Side-chain replacements in a minibinder against UPF0248 protein EF808_06915

The target was the archaeal UPF0248 protein EF808_06915.

Target sequence: MRAREMLNKLKWHPDYEARRYTVVYLHRGAPRNERAIAFEDIDELCTSDFRIVREDGIESYIPYHRVLRIEGPDGKVVWRKRPPPTT

Starting binder sequence: QISIEDIVNKMIPENASEDEISNTVKGFLDVAEPYVMKGEEYRIRGRTLSMKEFEEFNILLLEKLKKRLPKSPLVERLEKFIERIKEINQ

Predicted structure:
Amino acid sequence: MRAREMLNKLKWHPDYEARRYTVVYLHRGAPRNERAIAFEDIDELCTSDFRIVREDGIESYIPYHRVLRIEGPDGKVVWRKRPPPTT
Amino acid sequence: QISIEDIVNKMIPENASEDEISNTVKGFLDVAEPYVMKGEEYRIRGRTLSMKEFEEFNILLLEKLKKRLPKSPLVERLEKFIERIKEINQ
């Protein structure tokens, strides 16, 4: 399952409460080059990226391929990016 | 609690672009179509809808989609989805 499909599942599937999930993505310059956001901070799921609104009101577009993992309300990883093939 | 009309208006806000509308409706249908085959209640945006209320929700969604994107192939897709829901609810 691709990251966009998982995010849409969290958003629309009745068994999931999206607001309880955290998205961790690659962000150069942050600790461990990661940044975590609550799903509720995602403003829009677009075709190739998703839009977040930062605290300063500035919109950022994050490509789905930068998503490393998605964590549930207990911190358990419910989705993880597949490592690229070695060959 | 949030009304069905309010849920539809949040899915298709007045200021949404055509691409945003298409992405939202397609994303919803991709998840909802396989789920409805279970014949179970549908929870959306914190509200649990009976299958009859889910029919009403999709009819309102179709009305708004037709107004904003009348030529989108999602219109026919949503029409077919509603017919399936009506069959479940008969």
């Amino acid at each position: 399952m691709r990251a966009r499909e998982m995010l849409n599942k969290l958003k629309w599937h009745p068994d999931y409460e999206a607001r309880r999930y955290t998205v961790v993505y690659l962000h150069r310059g942050a600790p461990r080059n990661e940044r975590a956001i609550a799903f509720e901070d995602i403003d829009e799921l677009c075709t190739s990226d998703f839009r977040i609104v930062r605290e300063d009101g500035i919109e950022s577009y994050i490509p789905y391929h930068r998503v490393l993992r998605i964590e549930g309300p207990d911190g358990k990883v419910v989705w993880r990016k597949r490592p690229p093939p070695t060959t | 609690q949030i009304s069905i009309e309010d849920i539809v208006n949040k899915m298709i806000p007045e200021n949404a672009s055509e691409d945003e509308i298409s992405n939202t409706v397609k994303g919803f249908l991709d998840v909802a179509e396989p789920y409805v085959m279970k014949g179970e209640e549908y929870r959306i945006r914190g509200r649990t809808l009976s299958m009859k209320e889910f029919e009403e929700f999709n009819i309102l969604l179709l009305e708004k989609l037709k107004k904003r994107l009348p030529k989108s192939p999602l219109v026919e897709r949503l029409e077919k989805f509603i017919e399936r829901i009506k069959e479940i609810n008969q």

Binding was never measured; every structure and outcome described here is a computational prediction.

The first candidate combined N23W and V31F in the binder's second helix, and ranked far lower than the starting design. N23 had touched target C46 and hydrogen-bonded to T47, while V31 lay against target N8, W12 and H13. The altered binder could not be placed reliably, perhaps because one or both rings were too bulky.

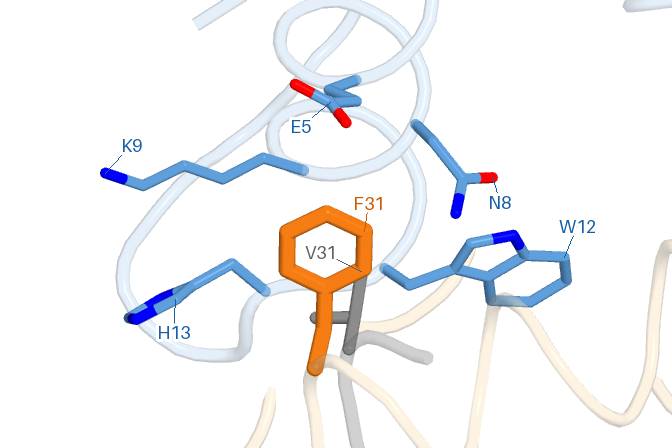
V31F, with the old side chain gray, the new one orange, and target residues including N8, W12 and H13 blue. Only one of the repeated predictions is pictured each time, with dashes for its possible hydrogen bonds; the description keeps to bonds found in a majority of the models.

With E20G, in the same helix, predicted affinity decreased sharply. The glutamate had rested against target E44 and formed a salt bridge with target R51, whereas glycine only grazed E44. Lost packing may have been responsible, as may glycine's tendency to destabilize helices.

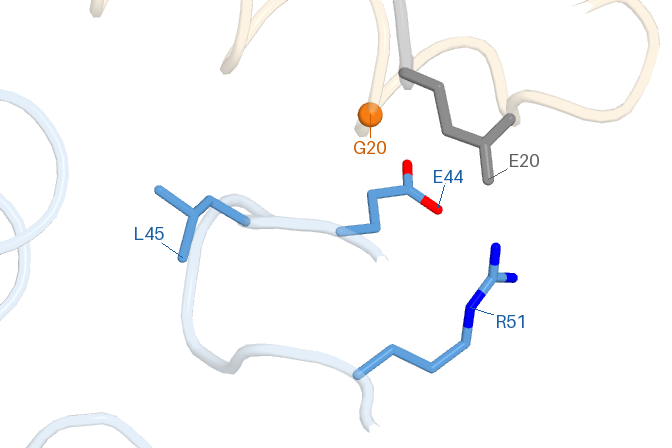
E20G beside target E44, L45 and R51.

R43M, in the binder's first strand, was inferior to the starting design by the score. Arginine had lain against target P14 and hydrogen-bonded to the target backbone at P14 and Y16. Methionine preserved the packing, but its side chain cannot donate hydrogen bonds, which probably explained the cost.

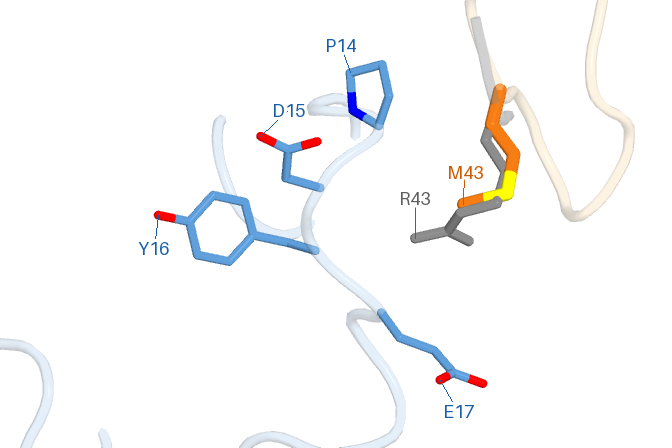
R43M with target P14, D15, Y16 and E17.

Pairing V31L with Y35E in the second helix gave a much lower rank. V31 had fitted against target N8, W12 and H13, and Y35 had covered target H13 and P14. No dependable binding arrangement emerged, so the effects of a larger aliphatic group and a lost ring could not be separated.

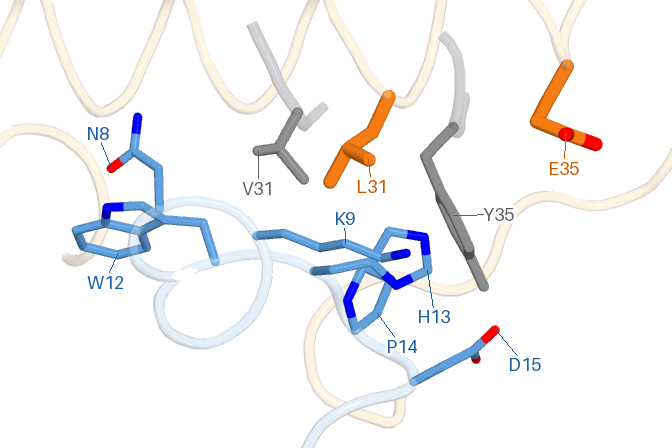
V31L and Y35E near target N8, W12, H13 and P14.

F28I in the second helix, together with R43V, greatly decreased predicted affinity. These replacements removed an aromatic neighbor of target W12 and the side chain that bonded to the target backbone. Either loss could have mattered, but the modelled complex was too uncertain to show new contacts.

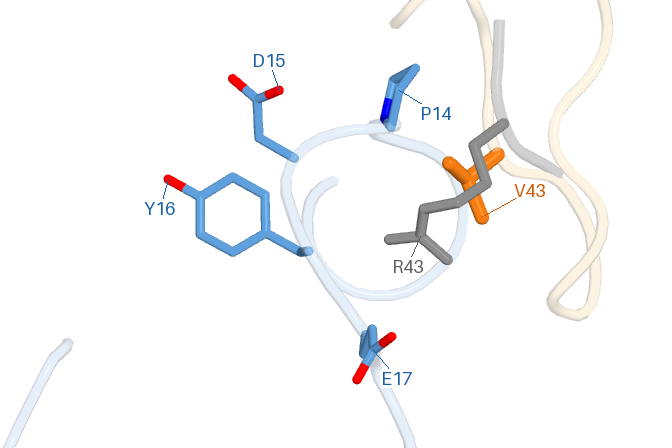
R43V, laid onto the earlier design's pose, near target P14 and Y16.

Y42M, in the first strand, was far inferior by the score. Tyrosine had done two jobs, hydrogen-bonding to the backbone of target W12 and leaning on target P14. Methionine has neither hydroxyl nor ring, a plausible reason why the binder no longer had a well-defined placement.

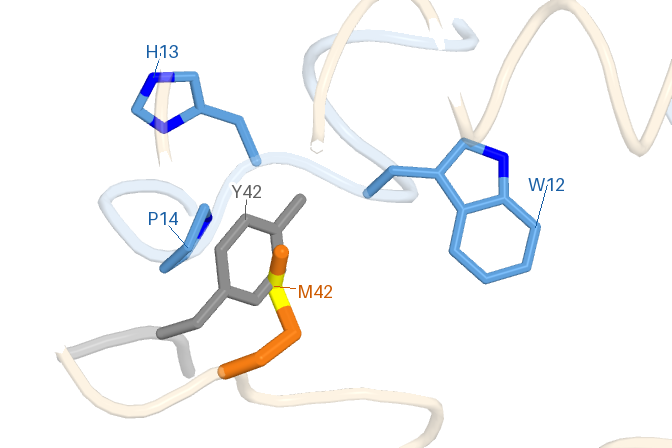
Y42M beside target W12, H13 and P14.

The candidate carrying Y35L ranked far below the starting design. Leucine still met target H13 and P14, so the contacts alone did not explain the drop. A flat aromatic face may suit the histidine and proline rings better than a branched side chain does.

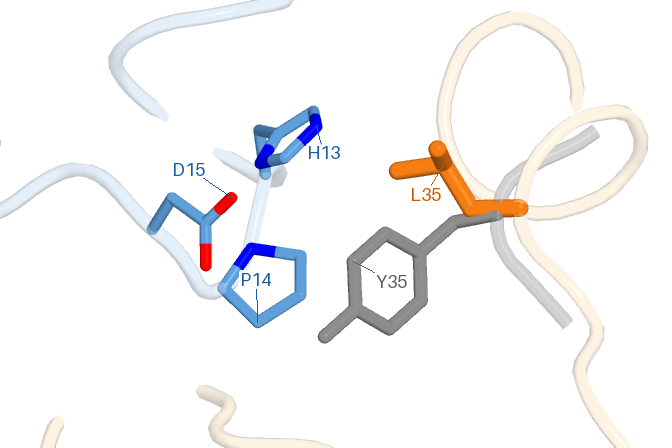
Y35L with target H13, P14 and D15.

E20K left predicted affinity about unchanged and was not kept. Lysine maintained the contact with target E44, although it put a positive charge near target R51 in place of the salt bridge. Set beside the glycine result, this suggested that a long, helix-compatible side chain mattered more here than its charge.

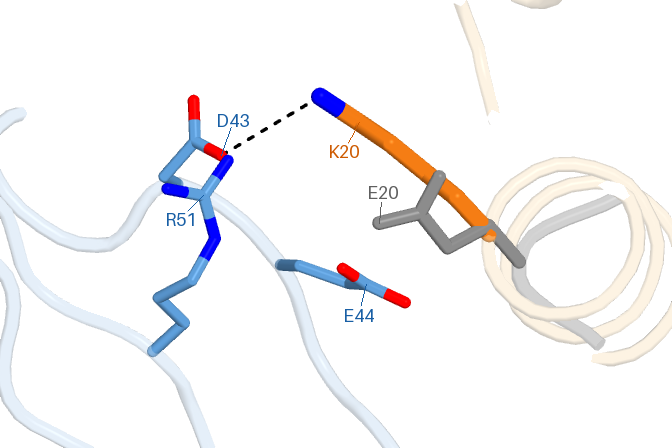
E20K near target D43, E44 and R51.

When E20K was combined with R43L, the candidate ranked far lower. The former contacts with target E44, R51, P14 and Y16 gave way to an unreliable model. Since E20K alone had been tolerated, suspicion fell on leucine's inability to form arginine's hydrogen bonds, or on the two changes acting together.

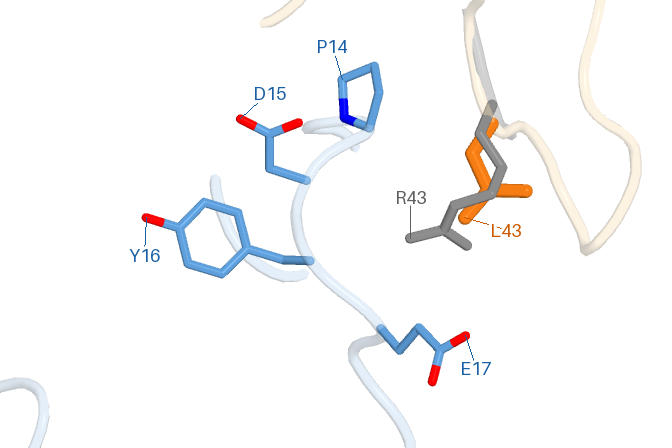
R43L, superimposed on the earlier design's pose, near target P14 and Y16.

N23H with R43V was greatly inferior by the score. Both original side chains had supplied hydrogen bonds, N23 to target T47 and R43 to the target backbone. The binder's position became uncertain, and neither replacement could be singled out. The starting sequence remained the best design so far.

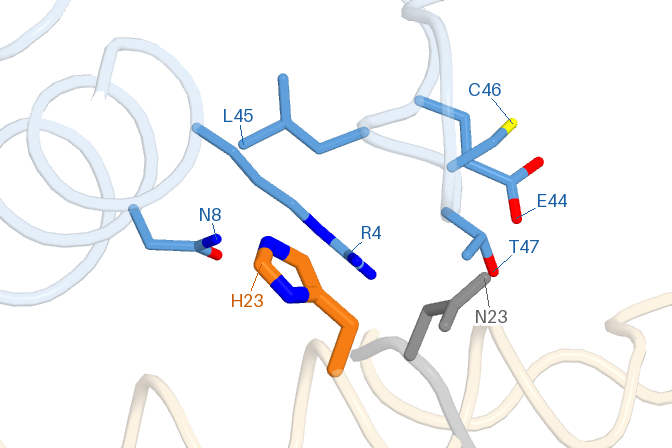
N23H among target residues including L45, C46 and T47.

R43K, joined by R45F in the binder loop after the first strand, increased predicted affinity, making this candidate the best design so far. Lysine stayed against target P14 but gave up arginine's backbone hydrogen bonds. Binder R45 had made no consistent target contact, whereas F45 reached target W12. Added nonpolar contact with the tryptophan plausibly outweighed the lost bonds, though this pair alone could not establish that.

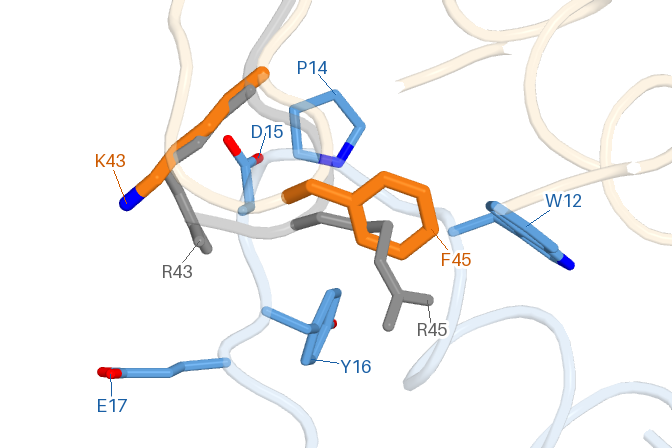
R43K and R45F with target W12, P14 and Y16.

Added to that design, G27M in the second helix ranked far lower. Glycine had only brushed target N8 and W12. Methionine met target R4, N8 and L45, with a backbone hydrogen bond to N8, but binder E20 lost its packing against target E44. The added bulk may have pushed the helix out of position despite creating new contacts.

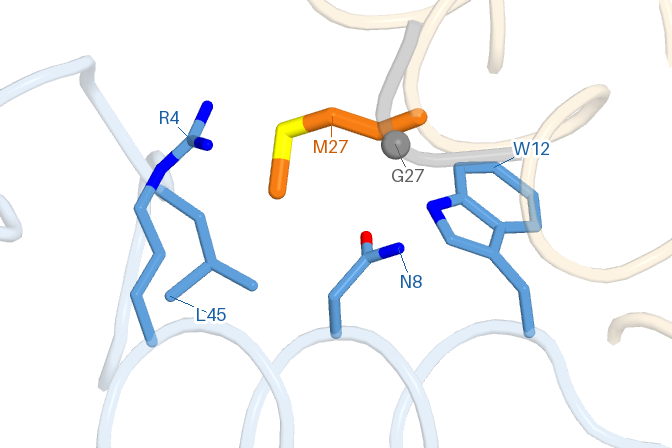
G27M beside target R4, N8, W12 and L45.

The reversal K43R was superior by the score and was carried forward along with F45. Arginine retained lysine's contact with target P14 and recovered the hydrogen bonds to the target backbone at P14 and Y16. Its broad guanidinium group can span neighboring carbonyl oxygens, which probably gave it the advantage in this comparison.

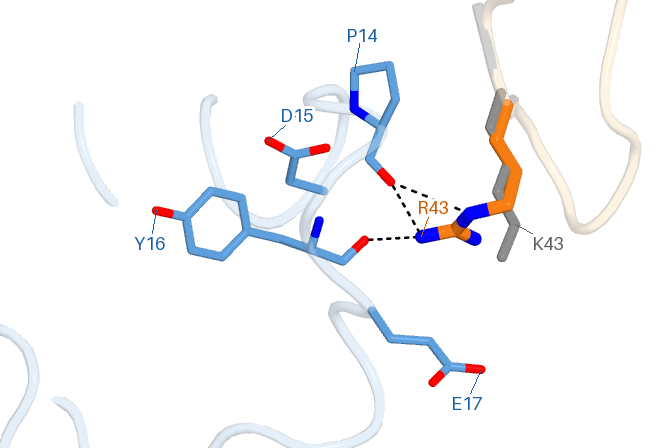
K43R with target P14, D15, Y16 and E17.

Predicted affinity decreased steeply from this new best when Y35R and F45M were introduced together. The pair removed the aromatic ring beside target H13 and P14 as well as one beside target W12. Flexible chains may have been poor substitutes for both, but there was no trustworthy complex to inspect.

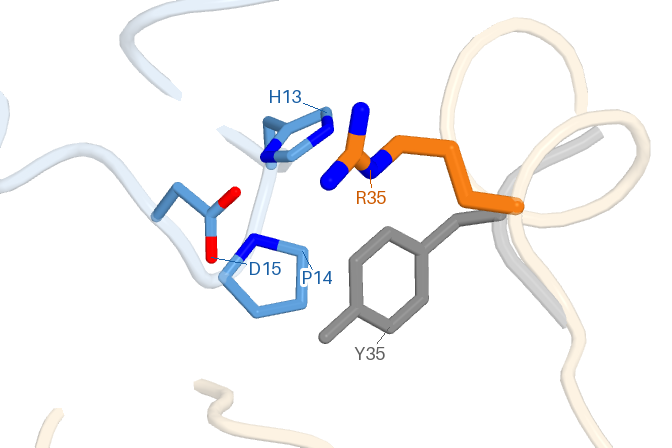
Y35R, placed on the earlier design's pose, near target H13, P14 and D15.

R43K with K67E, in the third helix, ranked about level with the best design so far and was not adopted. Lysine again touched target P14 without the backbone bonds, while binder position 67 had no lasting target contact in either form. The contacts did not explain why lysine was tolerated this time; arginine's advantage may depend on the rest of the sequence.

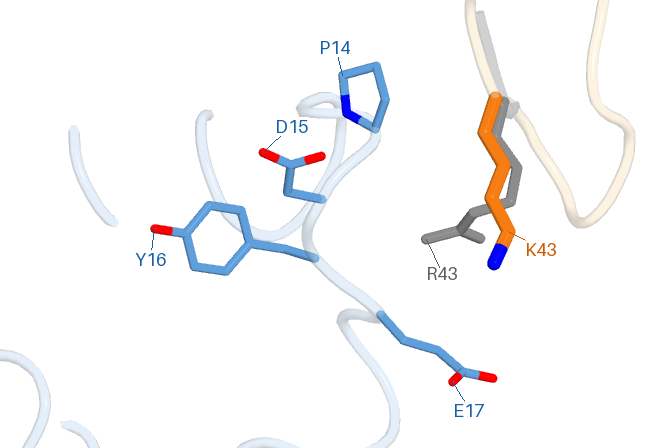
R43K near target P14, D15, Y16 and E17.

Y35E on its own was far inferior by the score. Glutamate stayed against target H13 and gained a hydrogen bond to it, but lost tyrosine's contact with target P14. Together with the leucine result, this pointed to a need for the broad ring, which a new polar bond apparently could not replace.

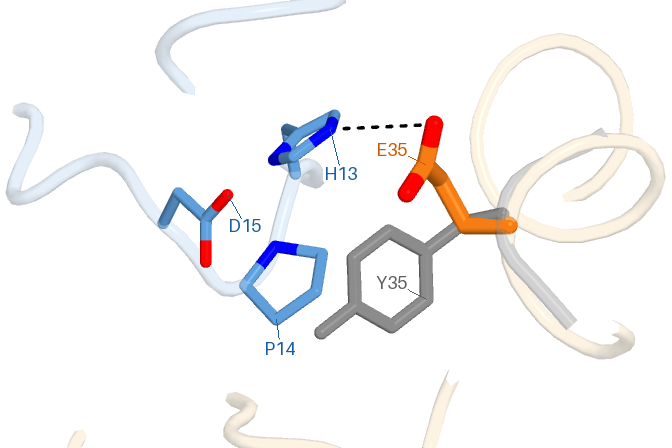
Y35E beside target H13, P14 and D15.

The adjacent strand replacements Y42W and R43N brought a large decrease in predicted affinity. Tryptophan still touched target P14 but lacked the bond to the backbone of target W12, and the short asparagine made no persistent contact. Elsewhere, binder V31 picked up target K9, and binder E40 came near the like-charged target D15. Lost hydrogen bonds and repulsion could both have contributed.

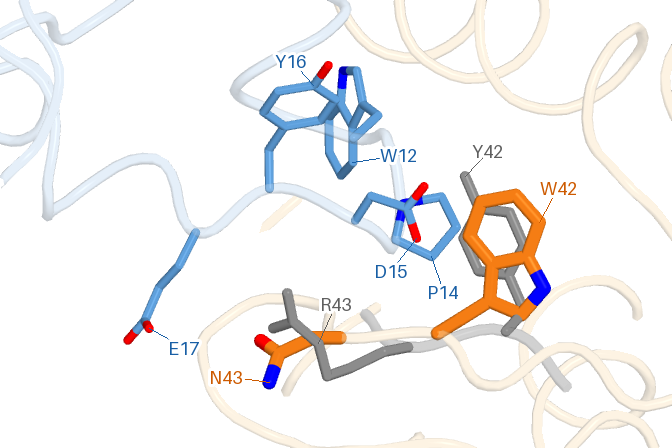
Y42W and R43N with target W12, P14, D15 and Y16.

Y35E paired with I44L, in the first strand, ranked far below the best design so far. Glutamate again bonded to target H13 and lost target P14, while leucine, like isoleucine, lay against target W12. Y35E had already caused a large drop by itself, so little could be learned about leucine except that it offered no rescue.

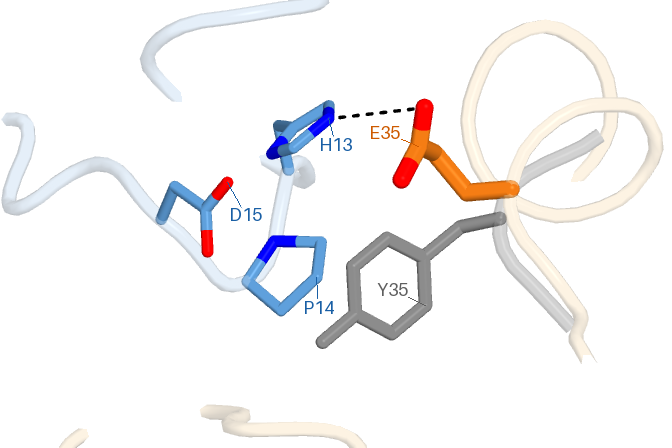
Y35E with target H13, P14 and D15.

E87K, in the fourth helix, was roughly equivalent by the score and was not retained. Neither glutamate nor lysine engaged the target consistently, so this charge reversal probably had little bearing on the interface.

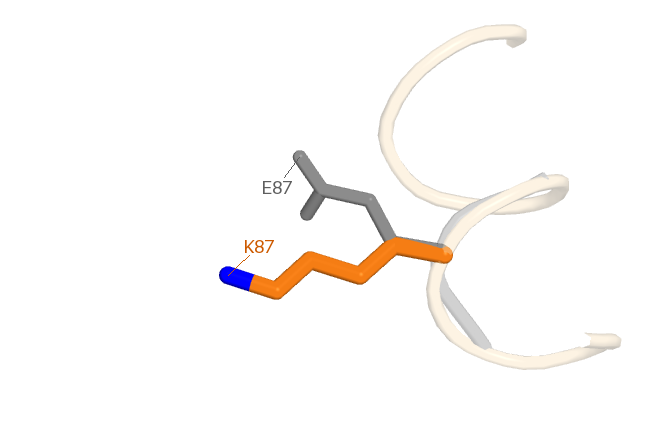
E87K, with no target residue close enough to be drawn.

The best design overall was the one obtained with K43R. It ranked far higher than the start and had a confidently predicted interface. Because its only net replacement was R45F, the gain could be assigned to that change.

Final binder sequence: QISIEDIVNKMIPENASEDEISNTVKGFLDVAEPYVMKGEEYRIFGRTLSMKEFEEFNILLLEKLKKRLPKSPLVERLEKFIERIKEINQ

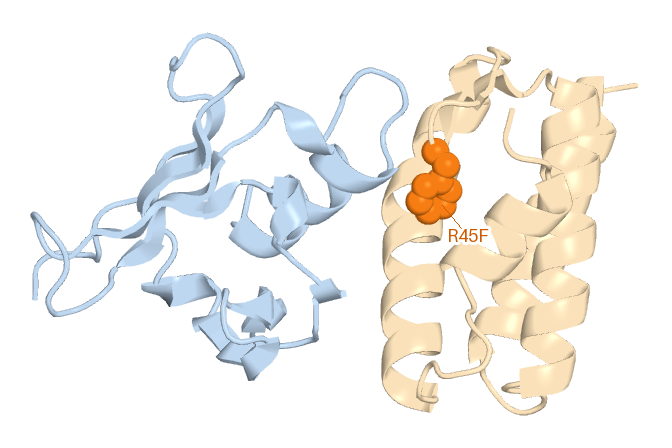
The whole final complex, with the target pale blue, the binder pale orange and the R45F side chain as orange spheres.

The predictions favored a binder that surrounded target W12 with largely nonpolar surface, supplied by binder M11, T24, F28, V31 and I44 and extended by phenylalanine at position 45. Next to this cluster, they favored tyrosine at binder position 35 to cover target H13 and P14, and tyrosine at 42 to combine ring packing with a hydrogen bond to the target backbone. Arginine was the best-supported choice at 43, bonding to the backbone of target P14 and Y16, although lysine was tolerated in some combinations. Binder position 20 appeared to need a long side chain against target E44, with either charge accepted.

The changes to avoid, by these predictions, were glycine at binder position 20, methionine's bulk at 27, replacement of either interface tyrosine, and uncharged side chains at 43. Binder N23, F28 and V31 were changed only in pairs, so the case for keeping them was less direct.